# A minibinder against a bacterial DUF3781 domain-containing protein

The starting design is an 84-residue minibinder that meets its target, a bacterial DUF3781 domain-containing protein, through its N-terminal loop, helix 1, helix 4 and the loop leading into helix 4.

Target sequence: MLKANTKIQYWLLLWKEDKLIDNVTYTELVFARVNKKLNTDLSKSRIKEIVNGILSDENSFIERIGKNYYVRNKKYKIRLTINSSTKRLITVDSIL

Starting binder sequence: QFPFLLKPSAMIGLPEKEAIEVLKAEKKEFEELAKKASGKERKIYERLAALEEEGIEIVRRGWRLGDVKRWHEKIFEALEELNQ

The two are predicted to dock like this:
């Protein structure tokens, strides 16, 4: 059942499971924050669509500074701030 | 086991200069492993070294999500093949 070389299989699993951002979580307050920051009146569903669109776009740029991922996308003109541990959306910002 | 190998999530947190230095060191480690290996194993280590060079170019351009995903998958596939 279990193989004698479980060390290399364990390393392969750790490598495979190294996902940067696979799911974003939201607090109820973040939706109001997004609309305030972007000067919009978007629904929760539309905000989630925008965030997923940015994270699915191969042309988005990602960097990690401290405990946060910053994902910027020129098409949407938005930068996402996401906690790297919890994957919670912290805020957004308009960018040029 | 490859204790010298940083995962993409750890690599993305490094400043550009440090990330490039790590990738160069990882490439050299794979090149040395290739010199000690033969046949299929040697070819896989040579490919891993080449993938570290691809990583350097990705860092210089900035971490695009598409590039990170493809680079991550290529390294995983090479490591998986090595395990066979």

Binder L5, K7, P8, H72, I75, F76 and L79 gather around W15 on a target helix, while binder S9 hydrogen bonds to target D18 in the following loop. In a second patch, binder W63, L65 and G66 form backbone hydrogen bonds with target I62, S60 and E58, where a loop runs into a strand.

All structures and binding effects described here are computed, not measured in experiments.

## The ends of helix 4 and the N-terminal loop

Q: What does N83Q do at the C-terminal end of helix 4?

A: It is predicted to weaken binding. Binder N83 rests against target I8 and L12, and the longer glutamine keeps both contacts while also reaching target Q9. The contacts do not explain the loss. The starting design remains the running best.

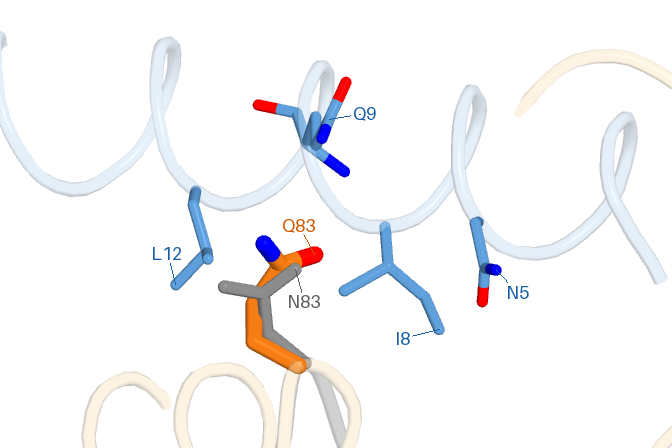
N83Q beside target I8, Q9 and L12, with the old binder laid onto the new pose, the old side chain gray, the new one orange and target residues blue. Each close-up shows one of several predicted models, with close polar atoms joined by dashes; the text counts only contacts that most of the models share.

Q: How does L5M+K7S, in the N-terminal loop, fare?

A: Predicted binding is essentially unchanged. Methionine covers target W11 and W15 as leucine does, a like-for-like hydrophobic swap. Binder K7 lies against target W15 and D18, whereas serine leaves W15, touches L14 and hydrogen bonds to D18. Gains and losses may cancel, and neither change is kept.

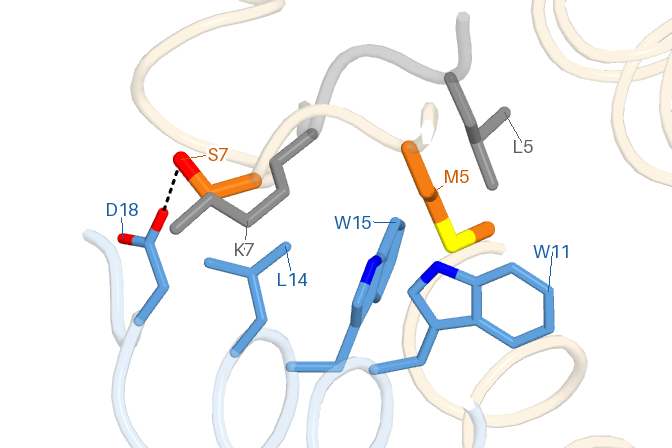
L5M+K7S with target W11, L14, W15 and D18.

Q: What happens with L65G, at the start of helix 4?

A: Computed binding goes down. Binder L65 nestles among target L55, S60 and I62, but glycine retains only the backbone hydrogen bond to S60. Neighboring binder G66 also switches its backbone partner from target E58 to D57. The leucine probably supplies hydrophobic contact and steadies the backbone pairing, and it stays.

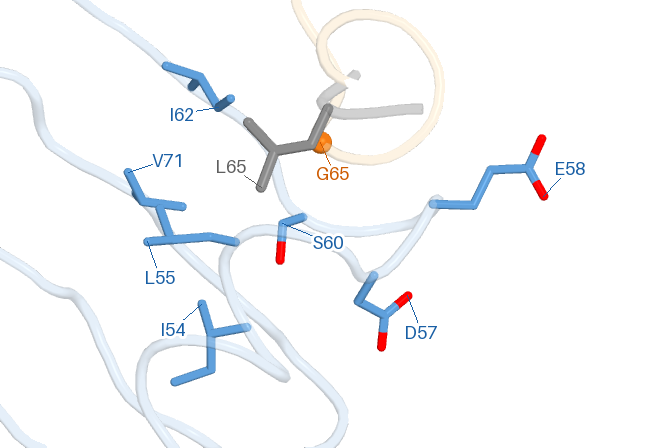
L65G with target L55, D57, E58, S60 and I62.

Q: Does E80D, farther along helix 4, matter?

A: The change is predicted to be neutral. Glutamate only grazes target L12, and so does the shorter aspartate, which carries the same charge. It is not carried forward.

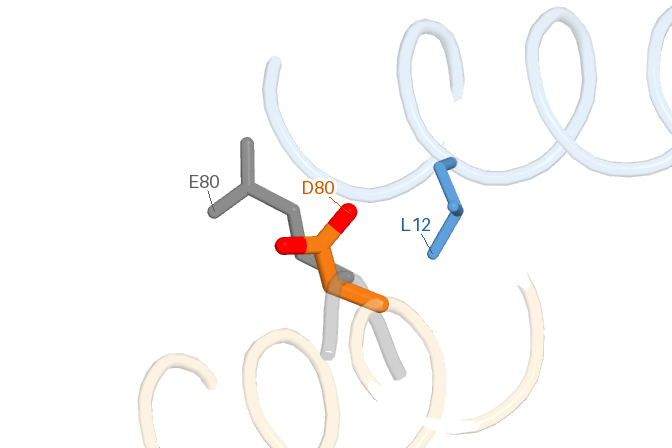
E80D beside target L12.

## Around the target's D18 loop and strands

Q: What if E80D is paired with a helix 1 change, as S9D+E80D?

A: Predicted binding is reduced. Since E80D alone is neutral, S9D is the likely cause. Binder S9 hydrogen bonds to target D18 through both backbone and side chain. Aspartate keeps the backbone bond and gains a salt bridge to target R64 and a hydrogen bond to target Y69. However, it loses the side-chain bond to D18 and brings like charges together, which may outweigh those gains. The variant is dropped.

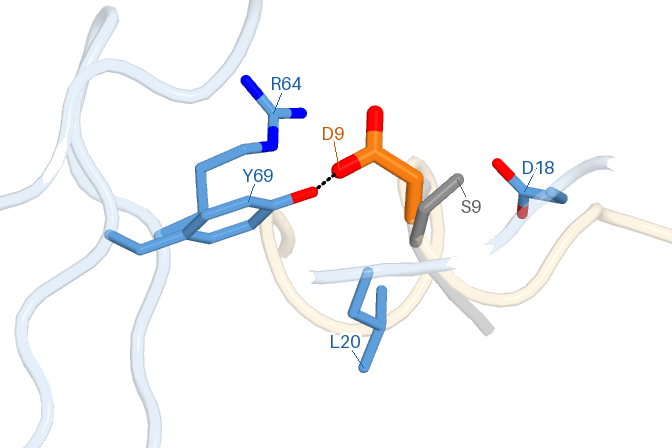
S9D with target D18, L20, R64 and Y69.

Q: How does R64L, in the binder loop before helix 4, affect binding?

A: Computed binding stays about level. Both side chains lean on target F61, and leucine also meets target N59. A nonpolar stretch of side chain seems sufficient here, with or without a charge. The running best keeps its arginine.

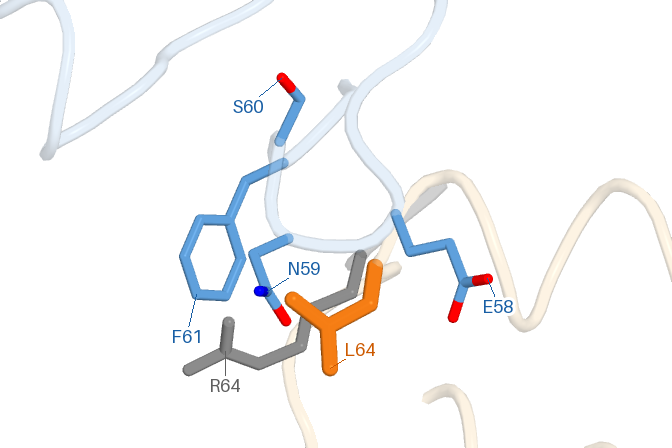
Binder R64L with target E58, N59, S60 and F61.

Q: What does I12F do in helix 1?

A: It is predicted to weaken binding greatly. Binder I12 sits against target L20 and E63. Phenylalanine keeps these, adds target I62, R64 and Y69, and forms a backbone hydrogen bond with that arginine. The added contacts do not account for the loss, though the ring may be too bulky to fit without strain. Isoleucine stays.

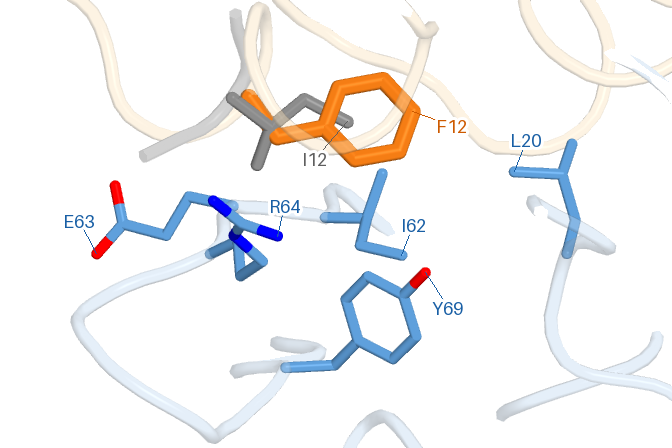
I12F among target L20, I62, E63, R64 and Y69.

Q: What is the effect of K7P, just before helix 1?

A: Predicted binding is improved. Proline keeps the lysine's contacts with target W15 and D18 and adds target L14. Serine also reaches L14 in the neutral L5M+K7S variant, so that contact is unlikely to be the whole explanation. Proline's ring restricts the backbone and may hold the loop in its bound shape. This variant becomes the running best.

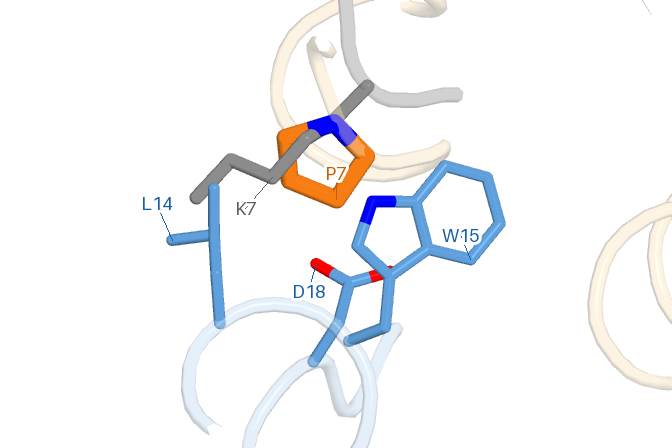
Binder K7P with target L14, W15 and D18.

Q: With K7P in place, how does A10S in helix 1 fare?

A: It leaves predicted binding much as it is. Alanine only brushes target R64, and serine finds no lasting partner on the target for its hydroxyl. The change is not kept.

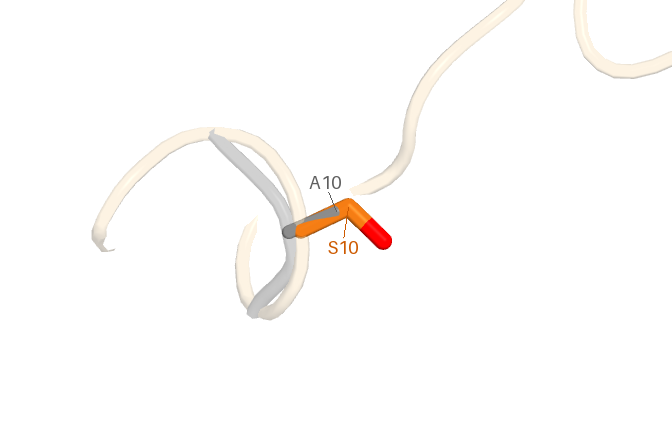
A10S, with no target residue near enough to be drawn.

Q: What happens with W63K, in the loop before helix 4?

A: Computed binding falls sharply. Binder W63 forms a backbone hydrogen bond with target I62 and also presses against that residue. Lysine preserves the bond but loses the packing, and contacts shift at binder P7 and I12. The broad aromatic ring probably covers the hydrophobic isoleucine in a way a flexible, charged chain cannot. Tryptophan stays.

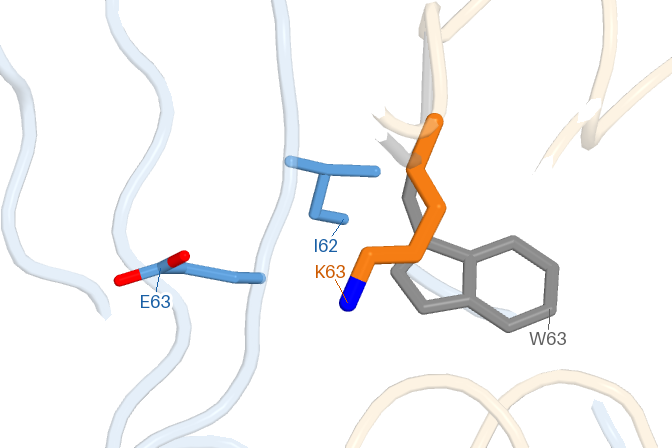
W63K with target I62 and E63.

Q: How does S9L, in helix 1, compare with the running best?

A: It is predicted to be deleterious. Leucine keeps the backbone hydrogen bond to target D18 and touches target D18, K19, L20 and Y69, but it cannot make serine's side-chain bond. Aspartate loses the same bond, suggesting that a small hydrogen-bond donor suits this site. Serine is retained.

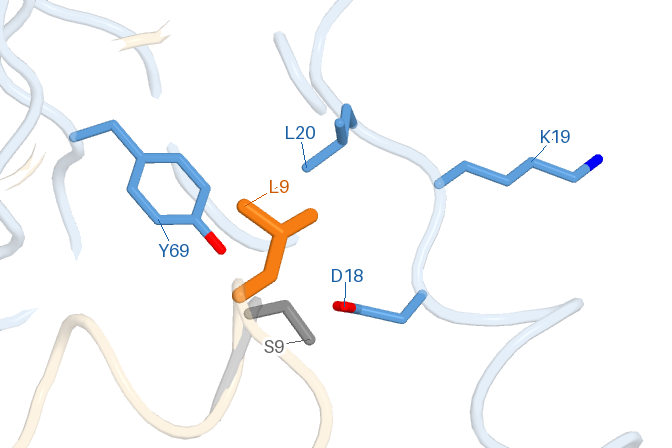
S9L with target D18, K19, L20 and Y69.

## Along helix 4 and the binder's N-terminal end

Q: What does E80Y do on helix 4?

A: Predicted binding is about the same. Tyrosine, like glutamate and aspartate, makes only glancing contact with target L12, so this position appears to lie at the margin of the interface. The running best still carries K7P alone.

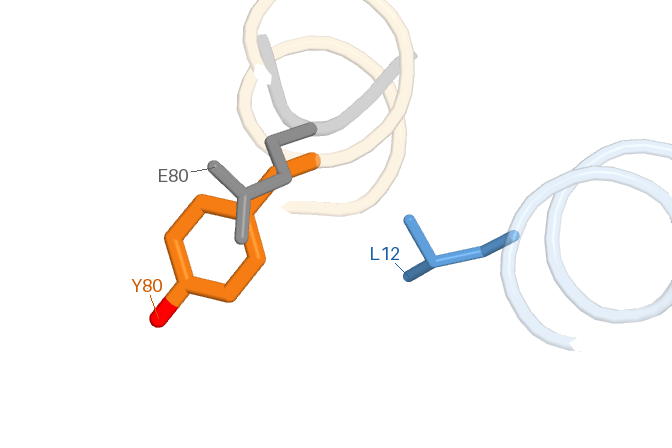
E80Y beside target L12.

Q: What follows from G13A+I75V, in helices 1 and 4?

A: Computed binding goes up. Binder position 13 remains at the fringe of target R64, and valine touches target W15 as isoleucine does. Elsewhere, the backbones of binder F4 and L5 gain hydrogen bonds to target W11 and W15, respectively. Alanine may steady helix 1, or the smaller valine may let the surfaces settle together, but neither change is tested alone. Both enter the running best.

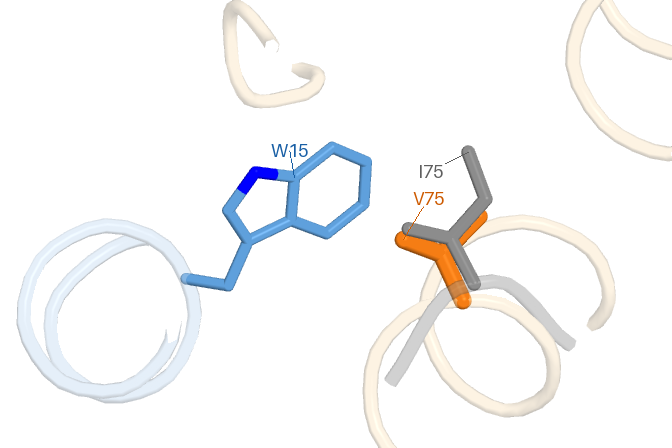
I75V against target W15.

Q: How does F4Y+L6R fare in the N-terminal loop?

A: The pair is predicted to be neutral. Tyrosine keeps the backbone hydrogen bond to target W11 but loses phenylalanine's packing against it. Arginine, like leucine, only skims target W15. Neither original side chain seems essential, and the variant is set aside.

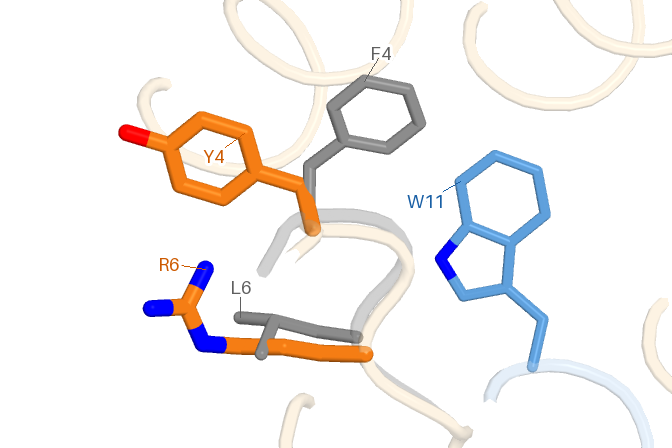
F4Y+L6R with target W11.

Q: What about Q1E+L79P, at the N-terminus and within helix 4?

A: Predicted binding is greatly reduced. Binder position 1 has no stable target contact in either form. Binder L79 spans target W11, L12 and W15, whereas proline reaches only L12, and binder L82 and N83 lose hold of target I8. Lost hydrophobic contact and a helix distorted by proline are plausible causes, although no variant separates the two changes. Neither is kept.

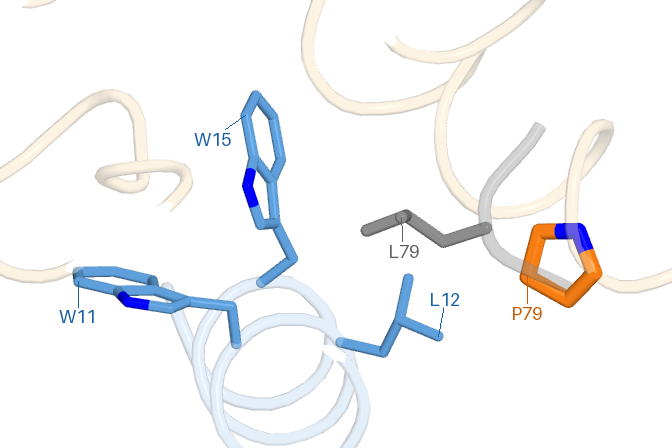
L79P with target W11, L12 and W15.

Q: What is the effect of R70M on helix 4?

A: Computed binding hardly moves. Binder R70 forms a salt bridge with target E58, while methionine makes no persistent target contact. The bridge may contribute little because water competes for both charges. Arginine remains in the running best.

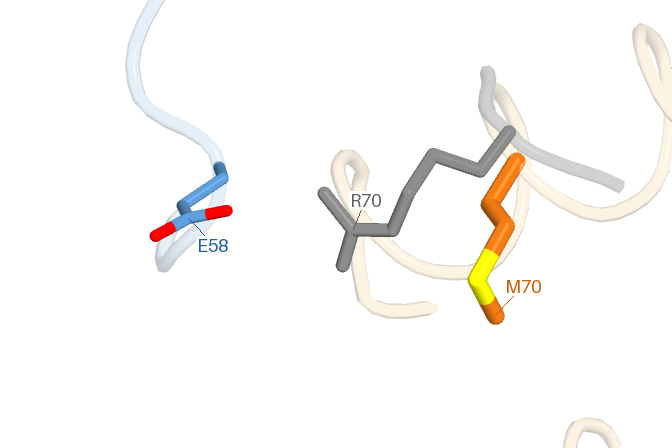
R70M with target E58.

Q: What does L6P do in the N-terminal loop?

A: It is predicted to strengthen binding. Proline, like leucine, has only marginal contact with target W15, but the contacts around it change. Binder F2 now lies against target A4, K7 and W11, while binder F4 gives up its packing against W11. Since arginine here is part of a neutral variant, the benefit plausibly comes from proline shaping the backbone. The change joins the running best.

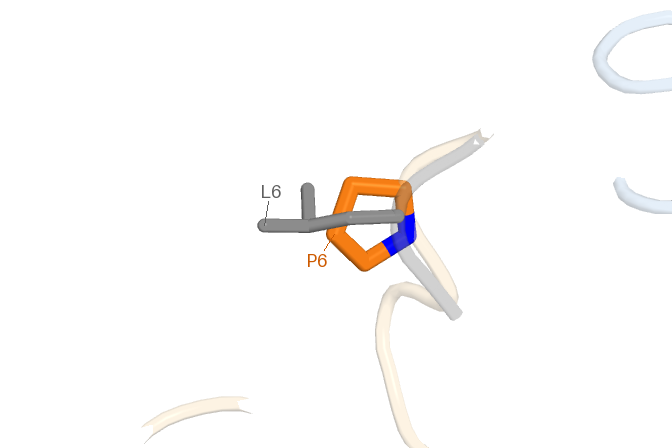
L6P, with no target residue close enough to be shown.

## The whole interface

The overall best design is L6P+K7P+G13A+I75V. Its predicted binding is much stronger than that of the starting design, and its interface is modelled with confidence.

Its sequence: QFPFLPPPSAMIALPEKEAIEVLKAEKKEFEELAKKASGKERKIYERLAALEEEGIEIVRRGWRLGDVKRWHEKVFEALEELNQ

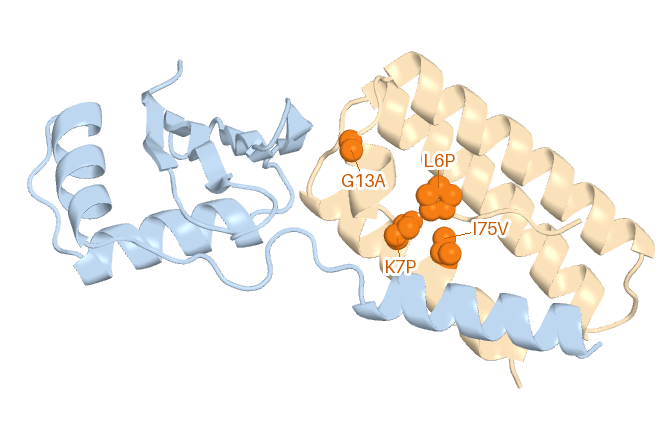
The whole final complex, with the target pale blue, the binder pale orange and the side chains of L6P+K7P+G13A+I75V as orange spheres.

The predictions favor a binder that surrounds target W11, L12 and W15 with nonpolar and aromatic side chains. Binder F2, L5, P7 and P8 supply these from the N-terminal end, F30 from helix 2, and W71, H72, V75, F76 and L79 from helix 4. Proline is favored at binder loop positions 6 and 7, and A13 and V75 are favored as a pair.

Near target D18 and L20, the predictions prefer a small hydrogen-bond donor, serine, at binder position 9 and the aliphatic isoleucine at position 12. Along target E58 to I62, they favor backbone pairing supported by hydrophobic side chains, namely binder W63 and L65. Binder positions 10, 64, 70 and 80 tolerate the replacements tried.

The changes most worth avoiding, by predicted binding, are phenylalanine at binder position 12, lysine at 63 and probably proline at 79 within helix 4. The predictions also disfavor aspartate or leucine at 9, glycine at 65 and glutamine at 83, even where the new side chain touches more of the target.